A phenylalanine sat on a loop of the target, an exo-alpha-sialidase from Cytophagales, with side chains from two helices of a 75-residue minibinder gathered around its ring. Every structure and every effect on binding that follows was computed, with nothing measured.

The target's sequence was: MRTLFCFSLLLFLLSCKPTNVETIAPEYPDWYTIQSPIDKELQSVWGNRDKTLVIATFSEVFRSTDQGKSWKKVLQQSIGIFGLVSYKDTLFTLNGLLNSRYLVNPGNYSIDDGKNWQRYTRRNPVFDPSENGSKTAYSINPVTTANSLQYTINQVFLDGPAATTGIFETPGVIRSDGRRIDLPQLHQLHSLYLDDQERLYITGTDAVCSSGHSGQSFSFCNSKNGRGVVYISKRPQP

The starting binder's was: MKKYFAGYTIEQIKLIIAAARKGEGDPKIMAEILEQITRSMMKAYNKNELDSEEVQLLRDTRKAETDTRYENGLN

Predicted complex (target, then binder):
């Protein structure tokens, strides 16, 4: 509850409106949009919007059972979290990202859909490509539907299409049939996830610019930790 | 004000990551350096003291550590 802002007459003289970037209100007709409960980016999401959602910042895990309307913090780690993966009814935080693609190094686990967590102190070969024959199924990008349709985060470098390093933006995703799906504003997208109904989840940081920043980095729209976001497709993927 | 993490400036951290990606130096020492930088940056991250580019650098540091360890059997 943000009761500190209830004094409308007094606050008009003291209120620089929160400097959040609400001057542009993009529409997402095909997506549900869920924001992080804190002013930090999101690395990963797990679950199902209609059941239980679990999201992770780089250090914190939050759980919701009301479609992201309210959140409970359920885990804090001192080592970064790249993702959340369920394996044999056990949900894991994964603390490493190999080749910018594969989740490795389980850190904590939950056997109750993210309510309670314990430290995972053993190796699990399923998360080690050298032990699993380098064929891990836990890619954060790309992801592949049951019908073999692949989604890839569209990374666009400021220095042009031949660049492999430097400042980049991620305007959306590219589907393996050639379709581009652009989101209405600039984002730094981090991971993709398909739920058990094949809905696509796109996780990253929401940057709302009050003005265009052509050719400039994502940080021009955010001065501090950008607020995390998950875009959830309203329909199952084909 | 210049920020330092584990005694390195932002620009030095970028150079360390680039060296790690090229496989330069002793991989065990490189992984330990990247881990120290990560630990230092995570403290600032938890205090909301990093901007968006610094959070990206933190992620890149941790990715480079992961790659270095796995490519050299140090995991």
């Amino acid at each position: 509850m943000r009761t500190l802002f209830c004094f409308s007459l007094l606050l008009f003289l003291l209120s620089c409106k929160p400097t959040n970037v609400e001057t542009i209100a993009p529409e997402y007709p095909d997506w549900y949009t869920i924001q992080s409960p804190i002013d930090k980016e999101l690395q990963s999401v797990w679950g199902n919007r209609d059941k239980t959602l679990v999201i992770a910042t780089f250090s914190e895990v939050f759980r919701s059972t009301d479609q992201g309307k309210s959140w409970k913090k359920v885990l804090q780690q001192s080592i970064g979290i790249f993702g959340l993966v369920s394996y044999k009814d056990t949900l894991f935080t994964l603390n490493g990202l190999l080749n910018s693609r594969y989740l490795v190094n389980p850190g904590n686990y939950s056997i109750d859909d993210g309510k309670n967590w314990q430290r995972y102190t053993r190796r699990n070969p399923v998360f080690d490509p050298s032990e699993n024959g380098s064929k891990t199924a836990y890619s954060i990008n790309p992801v592949t539907t049951a019908n073999s349709l692949q989604y890839t985060i569209n990374q666009v470098f400021l220095d042009g299409p031949a660049a492999t390093t430097g400042i980049f933006e991620t305007p959306g995703v590219i589907r393996s049939d050639g379709r581009r799906i652009d989101l209405p504003q600039l984002h730094q997208l981090h991971s993709l996830y398909l739920d058990d109904q094949e809905r696509l989840y796109i996780t990253g940081t929401d940057a709302v610019c009050s003005s265009g920043h052509s050719g400039q980095s994502f940080s021009f729209c955010n001065s501090k930790n950008g607020r995390g976001v998950v875009y959830i497709s309203k329909r199952p993927q084909p | 004000m210049k920020k330092y993490f584990a005694g390195y400036t932002i620009e030095q951290i970028k150079l360390i990551i680039a060296a790690a990606r090229k496989g330069e130096g002793d991989p065990k020492i490189m992984a330990e350096i990247l881990e120290q930088i990560t630990r230092s940056m995570m403290k600032a991250y938890n205090k909301n003291e990093l901007d968006s580019e610094e959070v990206q650098l933190l992620r890149d540091t941790r990715k480079a550590e992961t790659d270095t360890r796995y490519e050299n059997g140090l995991n």

That phenylalanine was F58. From the binder's second helix, M42 and Y45 lay against it, and from the third, L58, R59 and R62. The third helix then ran on across the target's F82, L97 and L98. Each step altered the working design, meaning the best so far, and was judged against it.

The first step was R59I, in the binder's third helix. The arginine had formed a salt bridge with the target's E41, rested on F58 and hydrogen-bonded to H190. The change was predicted to hurt binding badly. The variant could not be placed with confidence, perhaps because this design relied on the arginine's polar links to hold that end of the helix.

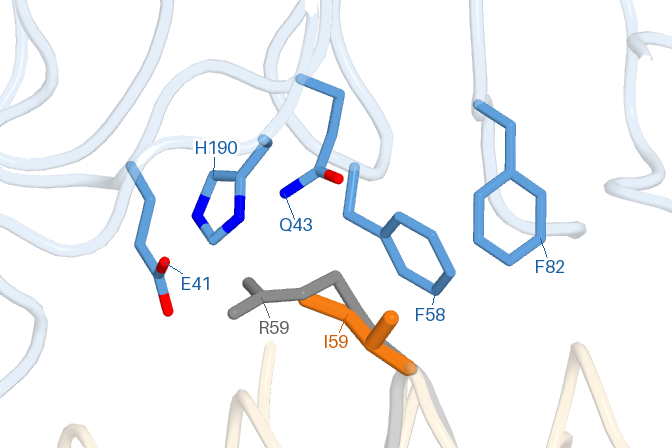
R59I laid onto the earlier pose near the target's E41, F58 and H190, with the old side chain gray, the new one orange and target residues blue. Dashes in these pictures mark polar contacts in a single prediction; the discussion ignores those that don't recur across predictions.

Next came T66L, further along that helix, where threonine had nestled against the target's G96, L97 and L98. The predicted consequence was greatly weakened binding. Leucine reached only G96, and the binder's Y70 lost its hydrogen bond to the target's N105, though its S52 gained one to E41. Hydrophobic as the patch was, it probably lacked room for a longer side chain.

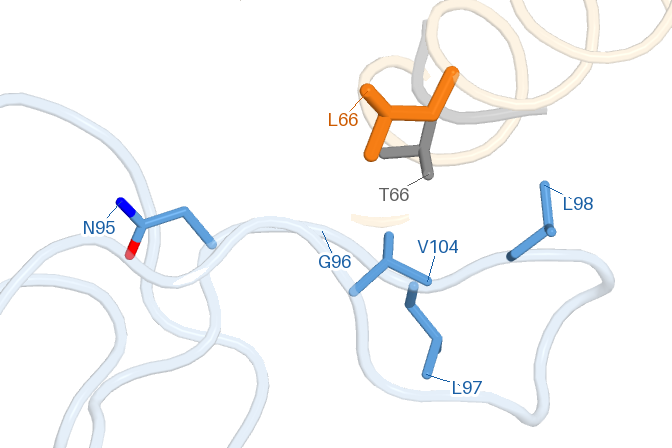
T66L beside the target's G96, L97 and L98.

K63E reversed the charge of a binder lysine that had lain across the target's F82 and L97. Here, the prediction was that binding worsened. Glutamate kept that packing and hydrogen-bonded to the target's S100, but the binder's R59 lost its salt bridge to E41. The new negative charge, one turn away, may have drawn the arginine aside.

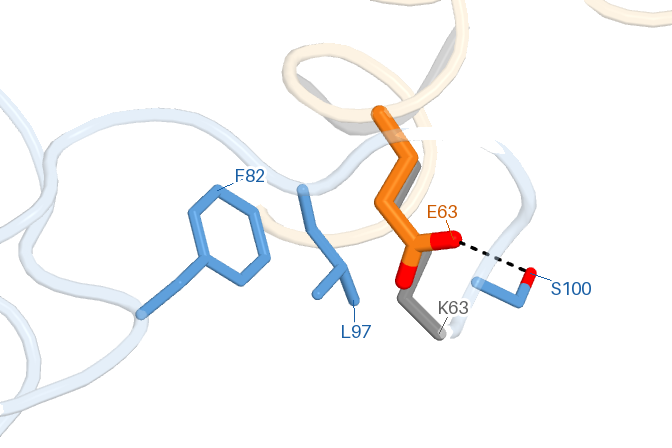
K63E with the target's F82, L97 and S100.

The following step paired N48Y with R59N. The binder's loop residue N48 had only brushed the target's D39, K40 and K224, while R59 held E41, F58 and H190. The pair was predicted to hurt binding. The binder took a different pose, in which neither new residue kept steady contact. Losing the arginine's links was a plausible cause, but the tyrosine could have contributed.

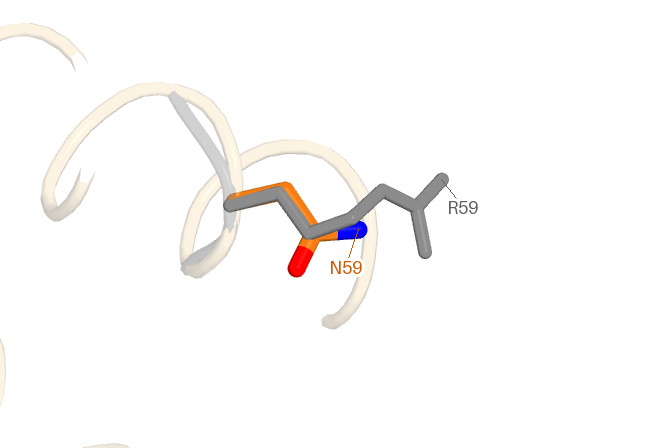
R59N, with the old binder laid onto the new pose and no target residue near enough to draw.

Y70E replaced a tyrosine late in the binder's third helix that had covered the target's L98 and V104 and hydrogen-bonded to N105. The computed consequence was far weaker binding. No reliable pose emerged. A charged carboxylate was presumably a poor substitute for a broad ring over those hydrophobic side chains.

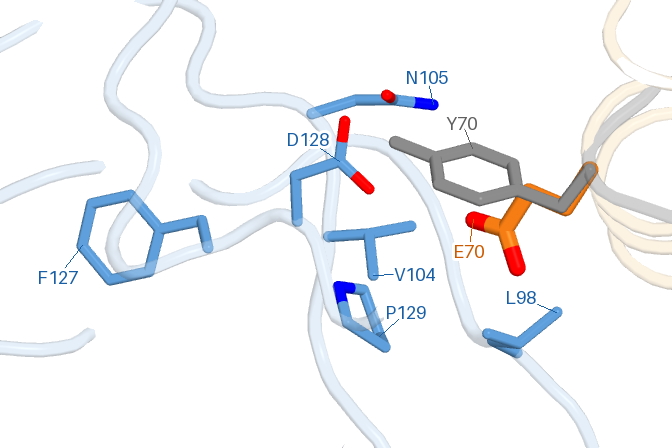
Y70E laid onto the earlier pose, by the target's L98, V104 and N105.

At the beginning of the same helix came S52H, where serine had touched the target's F218. For this swap, modelled binding improved. Histidine hydrogen-bonded to the target's E41 and Q188 and packed against both, as well as F218 and F220, while the binder's Q56 gained a hydrogen bond to Q188. A ring with polar nitrogens seemed to suit this half-aromatic, half-polar corner. The variant became the working design.

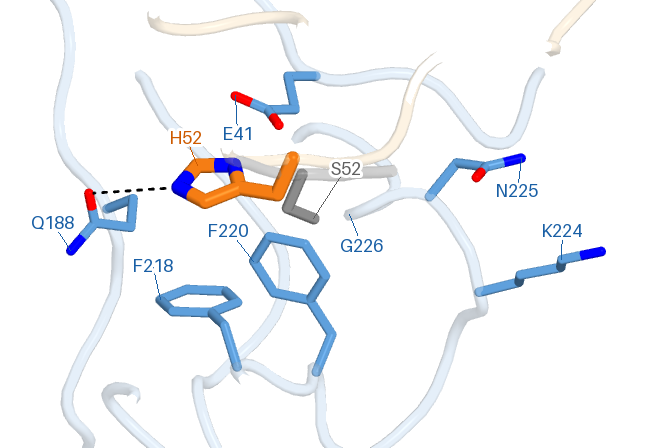
S52H among the target's E41, Q188, F218 and F220.

R21K and Y70I were then made together. The binder's R21, in its first helix, had no lasting contact with the target, whereas Y70 lay on L98 and V104 and bonded to N105. These changes were predicted to hurt binding severely. The pose shifted, neither new residue engaged, and hydrogen bonds to the target's Q76 and Q188 disappeared. Given Y70E, the tyrosine was the likelier cause, suggesting that hydrophobicity alone could not replace its reach and hydroxyl.

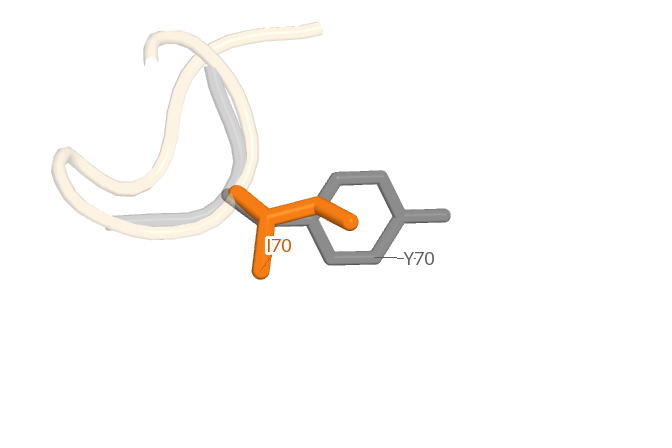
Y70I, with the old binder laid onto the new pose and no target residue within drawing range.

D67N removed the charge from a third-helix aspartate that had hydrogen-bonded to the backbone of the target's N99. The expected consequence was much weaker binding. Asparagine made no steady contact, the binder moved, and its distant N46 and H52 lost hydrogen bonds to Q76 and E41. A carboxylate accepts a backbone hydrogen bond more strongly than an amide does, which may explain why so small a swap mattered.

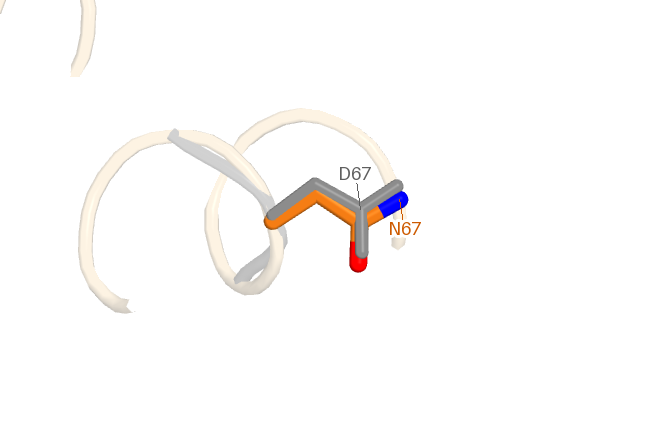
D67N, with the old binder laid onto the new pose and no target residue close enough to show.

Then came Y45E with N75E. The binder's Y45 had packed against the target's K40, F58 and S59 and hydrogen-bonded to the backbone of F58, while its terminal N75 had grazed R123, D128 and S130. In the prediction, binding worsened sharply. The binder adopted another pose, with neither glutamate holding the target. The lost ring seemed the likelier culprit, although this step could not separate the swaps.

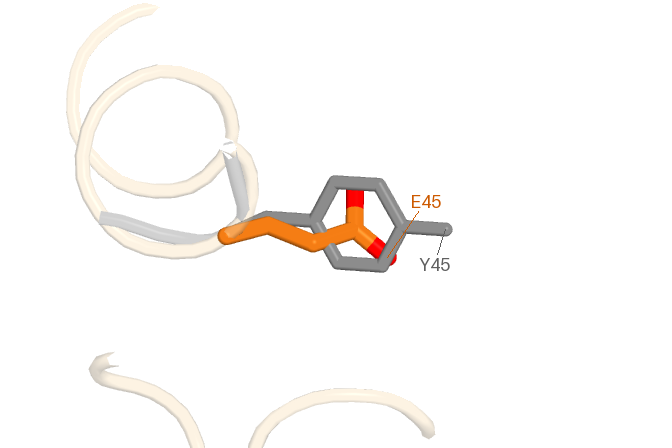
Y45E, with the old binder laid onto the new pose and no target residue near enough to appear.

Q56M and R62Q both fell in the binder's third helix. Q56 had hydrogen-bonded to the target's Q188, and R62 had lain on I79 and F82 and bonded to the backbone of N95. The combination was predicted to help binding. Methionine settled on H190, while glutamine packed against F58, I79, G80 and F82 and hydrogen-bonded to the backbones of both G80 and N95. The binder's T66 lost touch with G96 and L97. A compact amide, able to donate and accept, plausibly suited that exposed backbone, but neither swap could claim the gain alone. Both joined the working design.

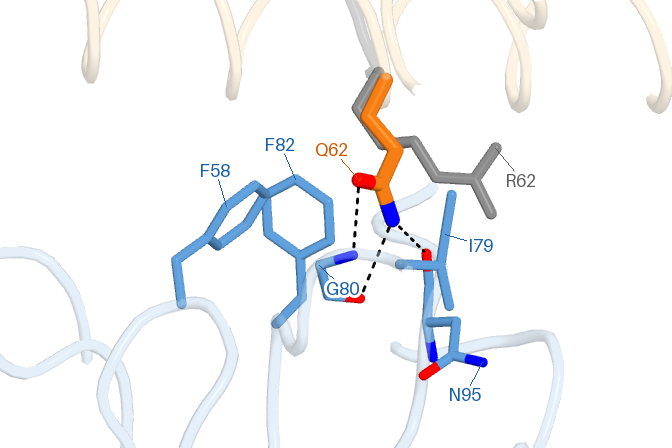
R62Q among the target's F58, I79, G80, F82 and N95.

N75Q lengthened the binder's terminal residue, which had only skimmed the target's R123 and D128. The predicted consequence was preserved binding. Glutamine merely brushed R123, so the tail probably offered little grip either way. The working design kept its asparagine.

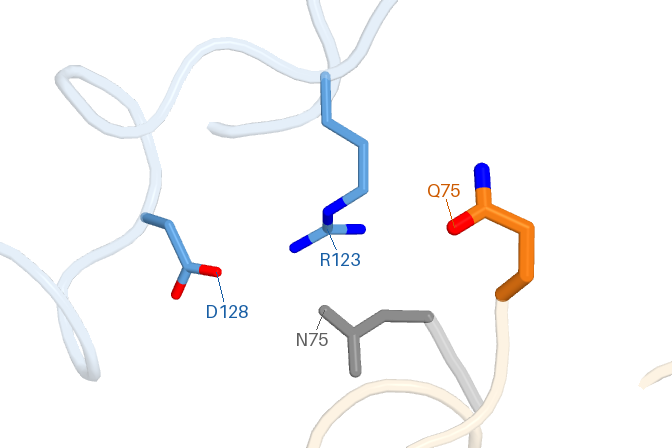
N75Q near the target's R123 and D128.

L50V, in a binder loop, came with E71Q, in the third helix, and neither original residue had steadily touched the target. For this pair, computed binding held. Valine grazed the target's N225 and glutamine its N99, while the binder's R59 no longer packed on H190. Both positions seemed too peripheral to matter much, and neither swap was kept.

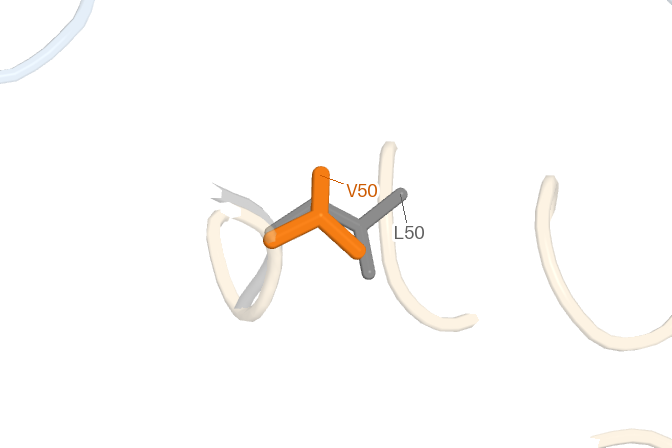
L50V, with no target residue close enough to draw.

Q62V and D67T altered binder residues that had hydrogen-bonded to the target's backbone, Q62 at G80 and N95, and D67 at N99. The changes were predicted to hurt binding. Valine still packed on F58 and F82 but had no polar tip, and threonine barely reached L98. The missing backbone bonds were a likely reason, though each swap's share was unclear.

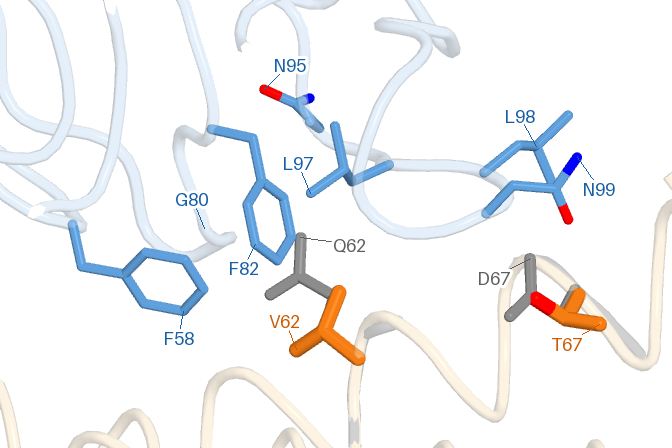
Q62V and D67T with the target's F58, G80, F82, N95, L98 and N99.

Y45A cut back the second-helix tyrosine that had rested on the target's K40, F58 and S59. The modelled consequence was far weaker binding. Alanine made no lasting contact, the pose slid, and the binder's H52 and R59 lost packing too. With no accompanying swap and no added charge, this pointed to the tyrosine side chain itself as an anchor.

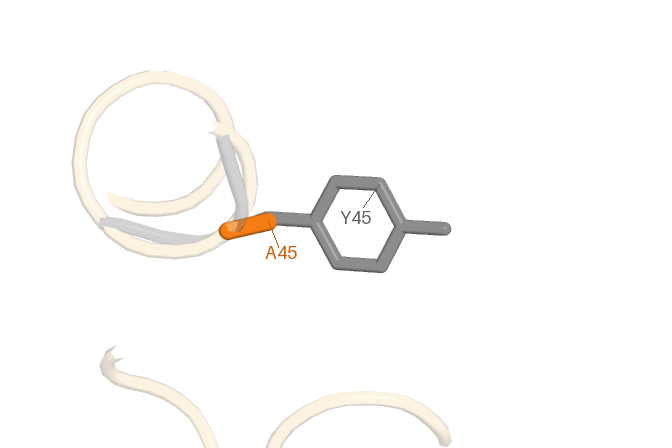
Y45A, with the old binder laid onto the new pose and no target residue in range.

L58Y enlarged a third-helix leucine of the binder that had leaned on the target's F58. Here, predicted binding worsened greatly. Tyrosine still touched F58, and the binder's H52 picked up N222, but its M42 lost contact with F58, I79 and G80. The larger ring apparently crowded out a useful neighbour.

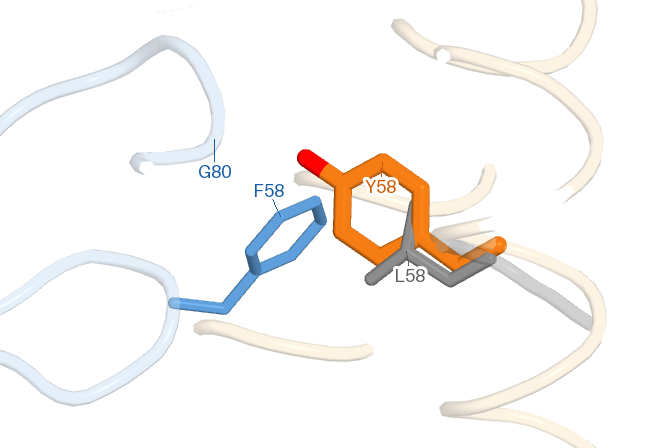
L58Y beside the target's F58 and G80.

N46Q was combined with R59V. The binder's N46, in the second helix, had hydrogen-bonded to the target's S59 and Q76, and R59 by now bonded to Q43 and packed on F58, F82 and H190. The pair was predicted to be neutral for binding. Glutamine bonded to the backbone of the target's Q77, valine stayed on F58 and F82, and the binder's T66 regained G96 and L97. The contrast with R59I was striking. Perhaps H52 and M56, now engaging E41 and H190, had made the arginine less necessary, or perhaps N46Q compensated. Neither swap was carried forward.

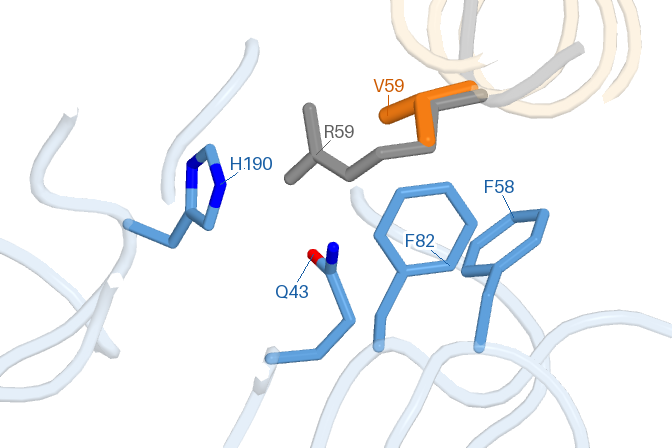
R59V with the target's Q43, F58, F82 and H190.

Q62N came with E71R. The binder's Q62 had packed between the target's F58 and F82 and bonded to the backbones of G80 and N95, while E71 had no steady partner. The expected consequence was preserved binding. Asparagine touched only F82 and arginine stayed free, but the binder's N48 and N75 gained hydrogen bonds to the target's K40 and D128. These may have offset the losses, or the glutamine's bonds may have mattered less than they appeared to. The working design stayed as it was.

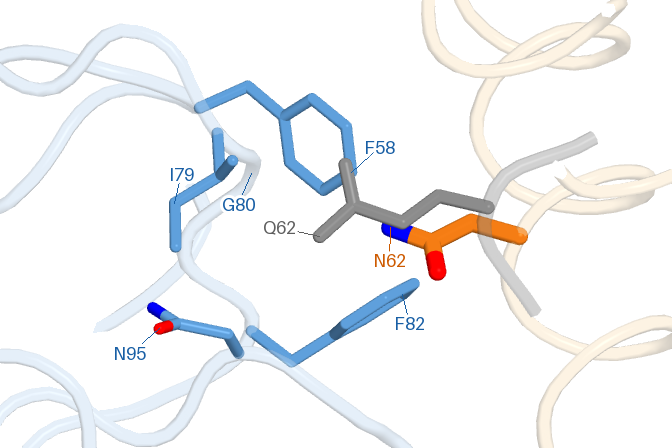
Q62N near the target's F58, G80, F82 and N95.

The best design overall therefore carried S52H, Q56M and R62Q. It was predicted to bind far better than the start, with a confidently modelled interface.

Its sequence was: MKKYFAGYTIEQIKLIIAAARKGEGDPKIMAEILEQITRSMMKAYNKNELDHEEVMLLRDTQKAETDTRYENGLN

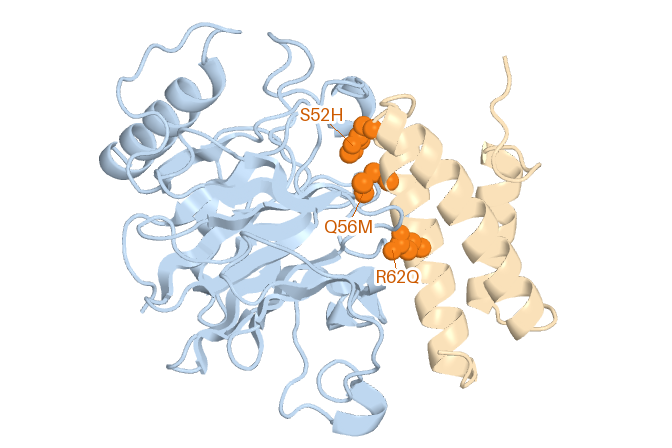
The final complex, with the target pale blue, the binder pale orange and the side chains that differ from the start as orange spheres.

So what did this target want? Around its F58, the predictions favored a snug cluster of the binder's M42, Y45 and L58, with the tyrosine ring intact and the leucine no bulkier. Toward the target's L97, L98 and N99, they favored lysine over glutamate at binder position 63, a compact threonine at 66, a charged aspartate at 67, and a tyrosine at 70 to cover L98 and V104 and reach N105.

At the other end of that helix, they favored histidine at 52, against the target's E41, Q188 and F218. Methionine at 56, on H190, and glutamine at 62, against exposed backbone, were favored as a pair. Arginine was the safest choice at 59, though valine was tolerated alongside N46Q in the improved design, and binder positions 50, 71 and 75 looked permissive. What the predictions warned against was removing either anchoring tyrosine, neutralizing the aspartate, or adding bulk at 58 or 66, where the fit already seemed close.